User: The target is a cytoplasmic protein from an unclassified Chloroflexota bacterium, possibly just one domain of it. The binder is an antibody Fv, a VH paired with a VL. Here are the sequences, numbered sequentially along each chain.
Target: MSLGVCTIQLRLPENHSLKDKRKVLKSVIARVRNKYNVAIAELDDQDLWQLATLGVACLSNDAQQVDKVLSKVVDFIAESRLDAEILDYHIEIMPFP
Starting binder: VH: QVQLVQSGAEVKKPGASVKVSCKASGYTSTSGLIHWVRQAPGQGLEYMGWIDLNRGTTNYAQKFQGRVTMTRDTSISTVYMEVRRLRSDDTAVYYCATNYYSLDVWGQGTLVTVSS VL: DIVMTQSPSSLSASVGDRVTITCRASQNINGFLHWYQHEPGKAPKLLIYAASSLGGGVTSRFSGSGSGTDFTLTISTLQPEDFATYYCLQIYDFPYTFGGGTKVDIK
Where does the binder sit?

Model: Mostly on an exposed target strand, L87 to P95. CDR-H1 of the VH runs along it, with S29, S31 and L33 pairing backbone to backbone with I93, I91 and Y89. CDR-H2 reaches Y89 and the helix residues S71 and D75. CDR-H3 covers Q9 and H90, while the VL sits over R11, L51, L87 and the loop around Q46 to Q50. All of this is modelled: the structures and the binding outcomes are computed estimates, and only experiments could confirm them. Each trial is compared with the parent, the best design so far, and a mutation is carried forward only if the prediction improves.

User: Trial 1 is VH T28N, in CDR-H1. T28 hydrogen-bonds to target E92 and packs against E92 and M94. Is the T28N variant an improvement over the parent for binding?

Model: No, it's predicted to be on par, so the parent stays. N28 keeps the same contacts with E92 and M94. Both side chains are small and polar, which probably explains the tie.

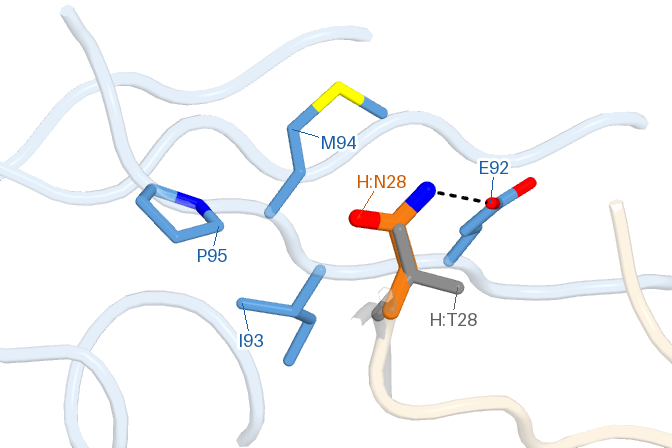
Close-up of VH T28N with target residues E92, I93, M94 and P95; the old side chain is gray, the new one orange and the target blue. Only one of the repeated predictions is pictured each time, with dashes for its possible hydrogen bonds; only those that persist from model to model count as bonds in the text.

User: Trial 2 joins two VH mutations, T30S/Y100I. T30 in CDR-H1 and Y100 in CDR-H3 both pack on target H90. Tighter or looser binding after T30S/Y100I?

Model: Tighter, by prediction, and both mutations carry forward. S30 now makes only light contact with H90 and I91, while I100 hydrogen-bonds to D88 through its backbone. Elsewhere, VH Y27 packs on M94 and VL F32 reaches L48, though T28 loses its bond to E92. The smaller side chains may let the loops settle closer, but the trial can't say which mutation helps.

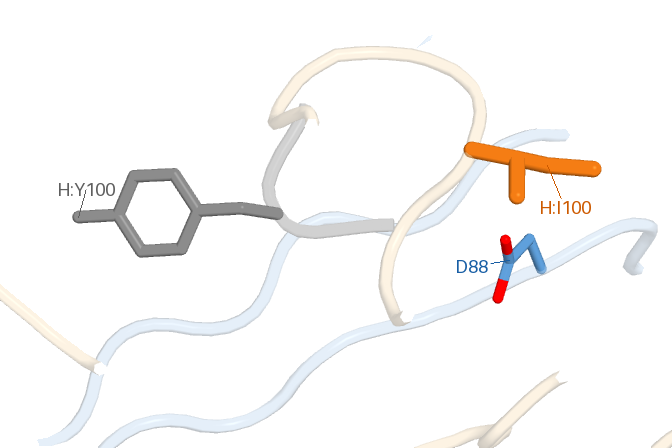
Close-up of VH Y100I with target residue D88, the old binder laid onto the new pose.

User: Trial 3 is VH D52G, in CDR-H2. D52 hydrogen-bonds to target Y89 and packs against it. D52G: good idea or bad idea for binding?

Model: Bad idea; predicted binding drops sharply, and the parent stays. The model gives no pose it trusts, so there are no new contacts to read. Glycine has no side chain to replace the aspartate's bond to Y89, which is the likely problem.

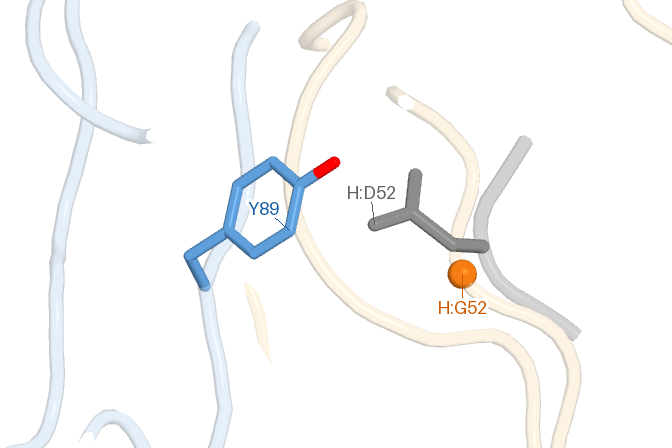
Close-up of VH D52G with target residue Y89, the variant laid onto the earlier design's pose.

User: Trial 4 moves to the VL: F32Q, in CDR-L1. F32 packs against target L48, Q50, L51 and L87. Is the F32Q variant an improvement over the parent?

Model: No, it's a predicted step backward, so F32 remains. Q32 packs only on L51. VL D93 does gain a salt bridge with R11, but that doesn't make up the difference. A polar amide is probably a poor match for a patch with three leucines.

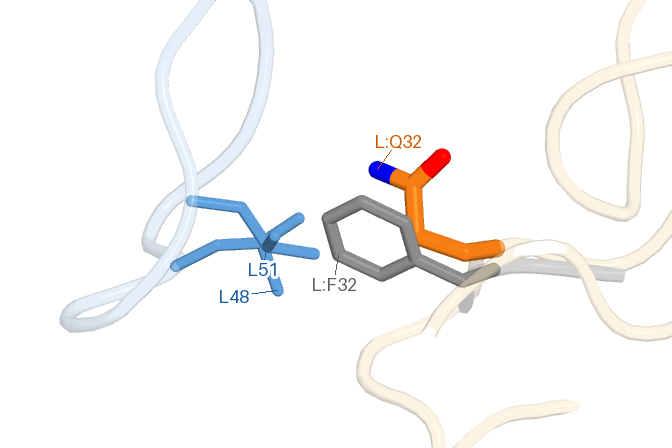
Close-up of VL F32Q with target residues L48 and L51, the old binder laid onto the new pose.

User: Trial 5 pairs VH S30K with VL Y49R. S30 only grazes target H90 and I91, and Y49, a framework residue, hydrogen-bonds to D44. Tighter or looser after S30K/Y49R?

Model: Probably looser, according to the prediction, so neither is kept. K30 does form a salt bridge with target D67 and packs on D67 and I91. But R49 merely grazes Q46, the D44 bond is gone, and the VH backbone pairings of S29 with I93 and L33 with Y89 are lost. The new charge pair may not pay for those losses.

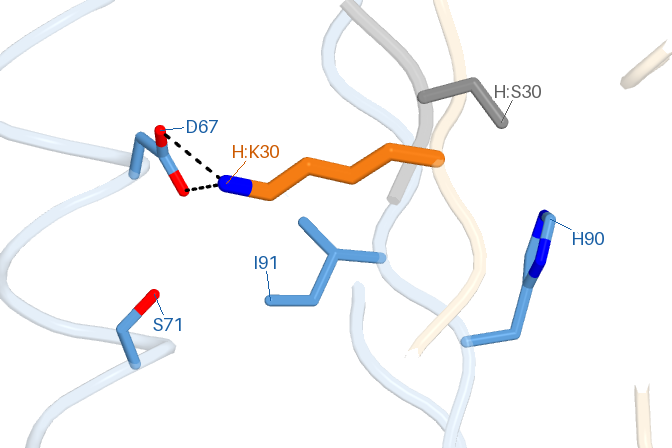
Close-up of VH S30K with target residues D67, S71, H90 and I91.

User: Trial 6 is VH H35G with VL S53R. H35 hydrogen-bonds to target D88; S53, in CDR-L2, makes slight contact with Q46. Is H35G/S53R a good idea or a bad one?

Model: Neither, really. Predicted binding holds steady, and the parent is unchanged. G35 has no steady target contact, and L33 loses its backbone pairing with Y89, while the R53 side chain hydrogen-bonds to the backbone of D45. The gain may offset the losses, though the pair can't be separated.

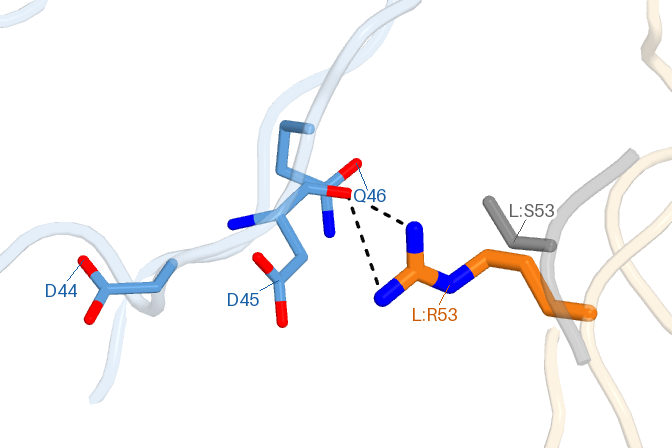
Close-up of VL S53R with target residues D44, D45 and Q46.

User: Trial 7 tests the same VL position alone, S53N. The parent's S53 still makes only slight contact with target Q46. Is the S53N variant an improvement?

Model: No, it's computed to be on par, so S53 stays. N53 does hydrogen-bond to Q46, but one more polar contact at this spot seems to add little.

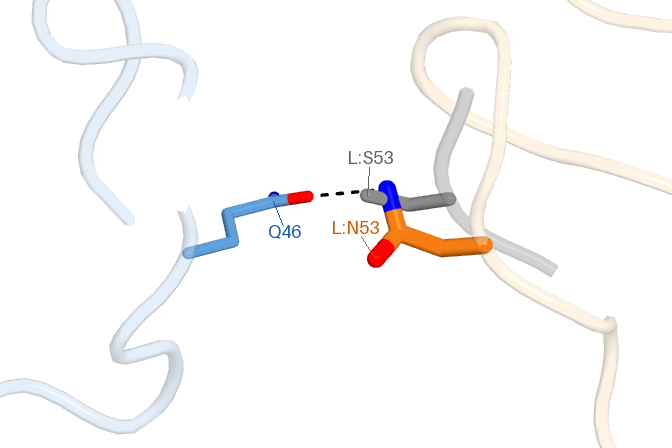
Close-up of VL S53N with target residue Q46.

User: Trial 8 combines VH D52G with VL S53I. D52 bonds to and packs on target Y89, and S53 lightly touches Q46. Tighter or looser after D52G/S53I?

Model: Much looser, by prediction; the parent stays. Again there is no trustworthy pose. D52G alone gives the same large drop, so losing the aspartate could account for it, and S53I can't be judged here.

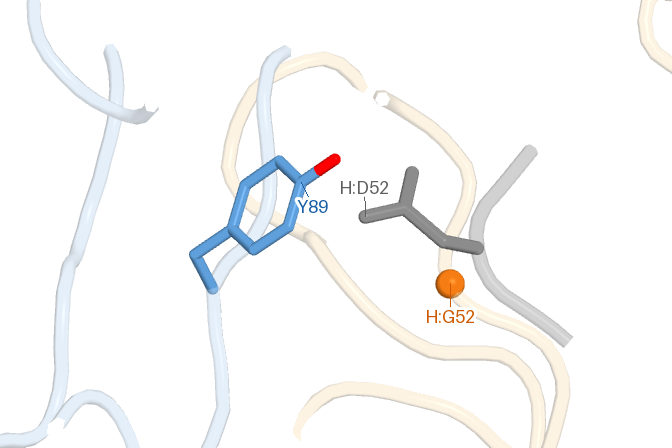
Close-up of VH D52G with target residue Y89, the variant laid onto the earlier design's pose.

User: Trial 9 is VH D52S, which swaps the aspartate that holds target Y89 for a small polar residue. Good idea or bad idea?

Model: Bad idea; predicted binding falls far, and D52 is retained. No reliable pose emerges. Serine is polar but shorter and uncharged, so polarity alone is apparently not enough at this position.

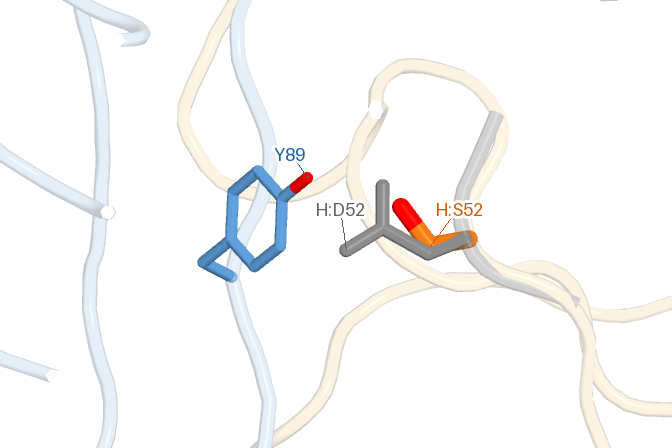
Close-up of VH D52S with target residue Y89, the variant laid onto the earlier design's pose.

User: Trial 10 is VL Y92N, in CDR-L3. Y92 hydrogen-bonds to target R11 through its backbone. Is the Y92N variant an improvement over the parent?

Model: Yes, a predicted improvement, and N92 joins the parent. It keeps the backbone bond and adds a side-chain hydrogen bond to R11. VL A50 also packs on L48. A polar amide likely suits the charged arginine.

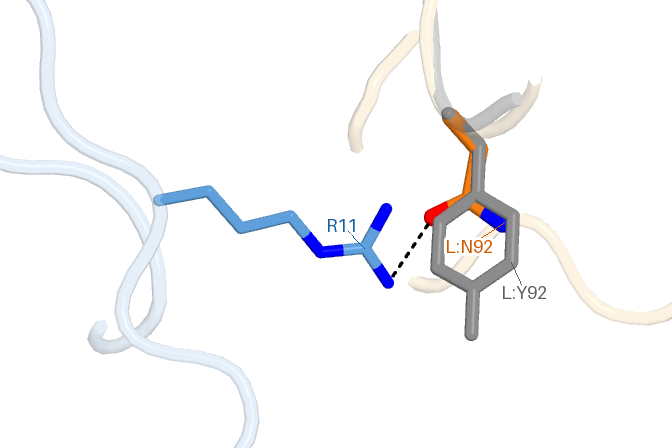
Close-up of VL Y92N with target residue R11.

User: Trial 11 is VH T28N/S30T. In the current parent, T28 packs on target I93, and S30 lightly touches H90, I91 and E92. Tighter or looser?

Model: Far looser, the model predicts, so both mutations are dropped. Yet T30 hydrogen-bonds to H90 and to the backbone of I91, N28 packs on M94, and Y27 packs on P95. The one listed loss is VL A50's packing on L48. These contacts don't explain so large a drop. T28N alone is neutral in the starting design, so suspicion falls on T30 or on the combination.

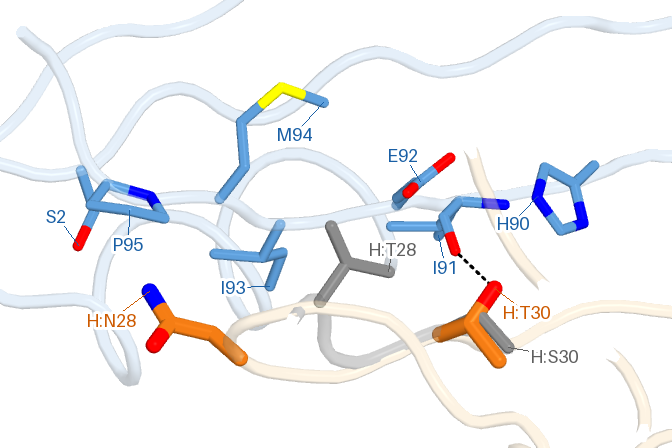
Close-up of VH T28N/S30T with target residues S2, H90, I91, E92, I93, M94 and P95.

User: Trial 12 is VH R55Q/Y101W. R55, in CDR-H2, has a salt bridge with target D75; Y101, in CDR-H3, packs on Q9, L51, L87 and D88. Good idea or bad idea for binding?

Model: Good idea; predicted affinity rises, and both mutations are carried forward. Q55 trades the salt bridge for a hydrogen bond to D75, and W101 covers the same four residues. VH T98 also bonds to H90, and VL N30 packs on Q50. Tryptophan's larger aromatic surface may help over the leucines, but the two mutations aren't tested separately.

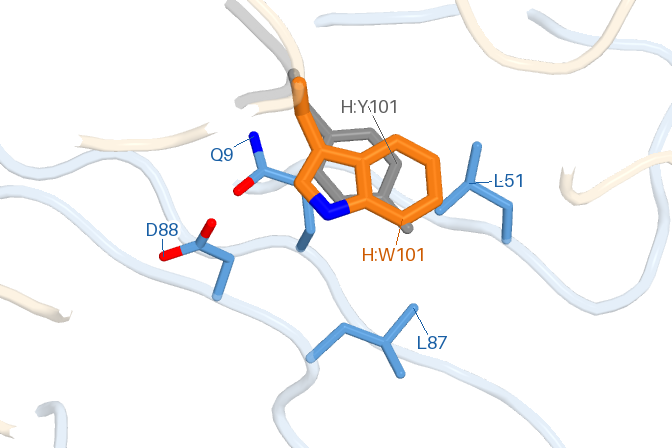
Close-up of VH Y101W with target residues Q9, L51, L87 and D88.

User: Trial 13 is VH Y27W with VL D93V. Y27 packs on target E92 and M94, while D93 has no steady contact in this parent. Is the Y27W/D93V variant an improvement?

Model: No, it's a large predicted step backward, and the parent stands. Without a pose to trust, the cause can't be assigned. Tryptophan may be too bulky at 27, or valine may miss the negative charge that can pair with R11 in other variants.

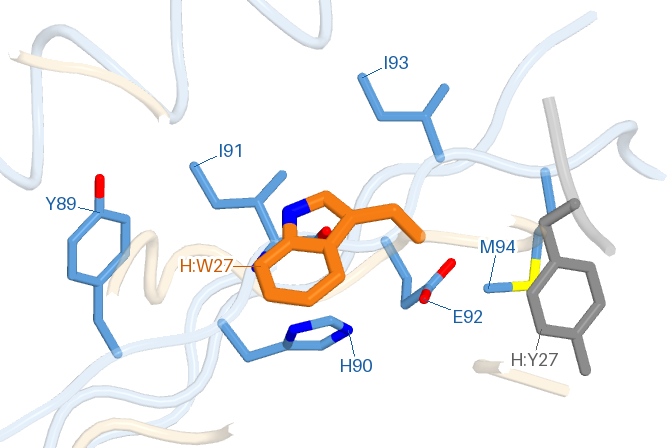
Close-up of VH Y27W with target residues Y89, H90, I91, E92, I93 and M94, the variant laid onto the earlier design's pose.

User: Trial 14 is VH W101K with VL G31F. W101 packs on target Q9, L51, L87 and D88; G31 makes slight contact with L48. Tighter or looser after W101K/G31F?

Model: Much looser, by prediction, so W101 and G31 stay. No dependable pose comes back. Lysine puts a charge where an aromatic ring had covered two leucines, a plausible cause, though G31F could contribute too.

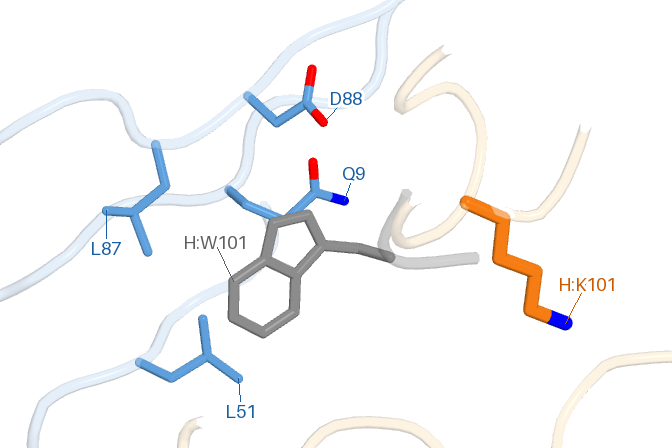
Close-up of VH W101K with target residues Q9, L51, L87 and D88, the variant laid onto the earlier design's pose.

User: Trial 15 is VH S31E/T98M. S31's backbone bonds to target H90 and I91, and T98 hydrogen-bonds to H90 and packs on it. Good idea or bad idea?

Model: Bad idea; predicted binding drops heavily, and neither is kept. E31 holds the I91 pairing but sits near D67, another negative charge. M98 only skims H90. The backbone pairings of T28 with I93 and L33 with Y89 vanish as well. Charge repulsion and the lost polar contact both fit, but their shares are unknown.

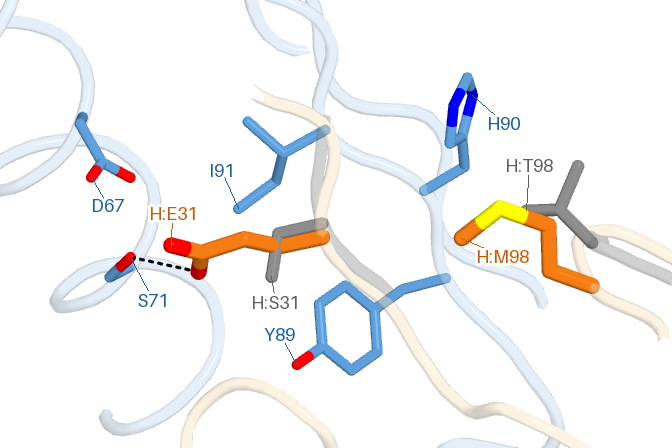
Close-up of VH S31E/T98M with target residues D67, S71, Y89, H90 and I91.

User: Trial 16 is VH S29Q/I100L. S29 pairs backbone to backbone with target I93, and I100 bonds to D88 through its backbone. Is the S29Q/I100L variant an improvement?

Model: No, it's predicted to be far worse, and the parent remains. There is no confident placement to inspect. Both original bonds come from the backbone, so the contacts alone don't show why new side chains cost so much.

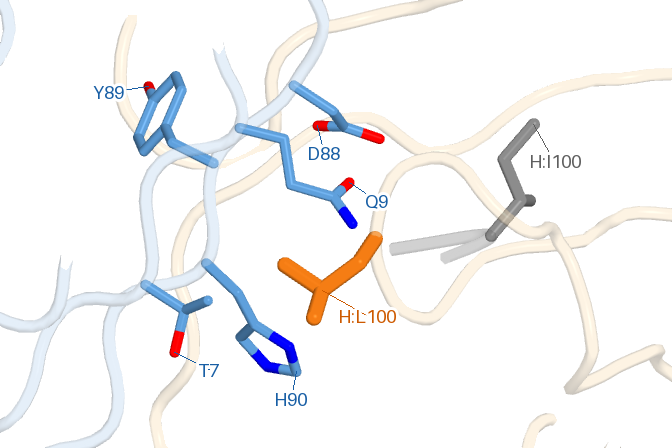
Close-up of VH I100L with target residues T7, Q9, D88, Y89 and H90.

User: Trial 17 is VL N30G/G31N. N30 hydrogen-bonds to target Q50 and packs on it, while G31 slightly touches L48. Tighter or looser?

Model: Far looser, in the model's estimate, so both positions stay as they were. The pose can't be relied on. Glycine at 30 removes the side chain that meets Q50, which may matter, but G31N isn't isolated.

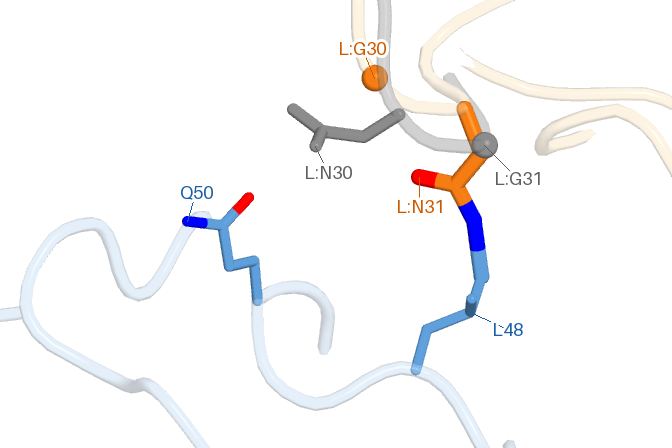
Close-up of VL N30G/G31N with target residues L48 and Q50.

User: Trial 18 is VH Q55H. Q55 hydrogen-bonds to target D75. Good idea or bad idea for binding?

Model: Neither, really. Predicted binding holds steady, and Q55 stays. H55 also hydrogen-bonds to D75, so one polar side chain seems to stand in for the other.

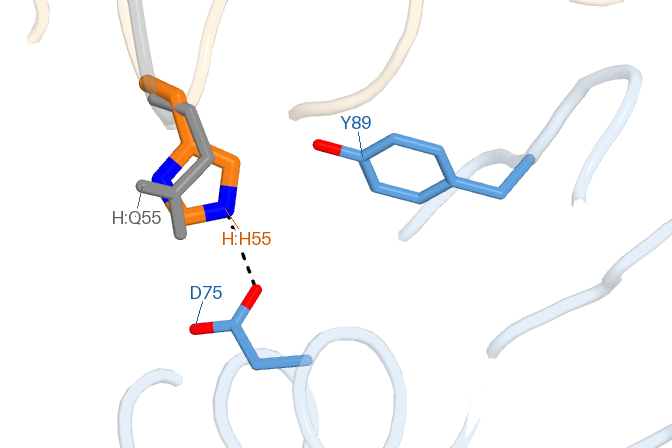
Close-up of VH Q55H with target residues D75 and Y89.

User: That was the last trial. Which design comes out best overall?

Model: The parent left by trial 12, carrying VH T30S/R55Q/Y100I/Y101W and VL Y92N. It is predicted to bind far better than the starting design.
Final binder: VH: QVQLVQSGAEVKKPGASVKVSCKASGYTSSSGLIHWVRQAPGQGLEYMGWIDLNQGTTNYAQKFQGRVTMTRDTSISTVYMEVRRLRSDDTAVYYCATNIWSLDVWGQGTLVTVSS VL: DIVMTQSPSSLSASVGDRVTITCRASQNINGFLHWYQHEPGKAPKLLIYAASSLGGGVTSRFSGSGSGTDFTLTISTLQPEDFATYYCLQINDFPYTFGGGTKVDIK

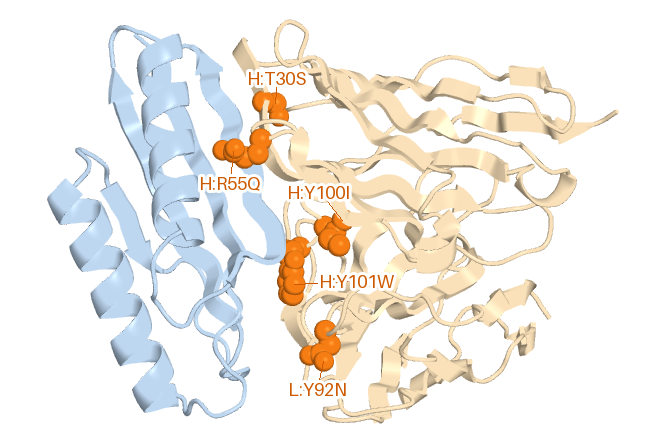
The whole final complex, target pale blue and binder pale orange, with the side chains that differ from the start as orange spheres.

User: So what does this target want from a binder?

Model: The predictions favor a VH that pairs with the target strand through the CDR-H1 backbone, at S29, S31 and L33, and keeps D52 on Y89; both glycine and serine fail there. At VH 101, they favor a broad aromatic over L51 and L87, and lysine looks risky. VL F32 serves the same greasy patch, where glutamine does worse.

Polar side chains suit the edges. VL N92 meets R11, and VH 55 can reach D75 as arginine, glutamine or histidine. VL N30 on Q50 and VH T98 on H90 look worth keeping, though they were only changed alongside other residues. VL 53 is forgiving: asparagine alone changes little.

VH 30 seems best left as a small serine and VH 100 as isoleucine, with less certainty, since neither was tested alone. What to avoid is losing D52, putting charge over the leucines, or adding a negative charge near D67.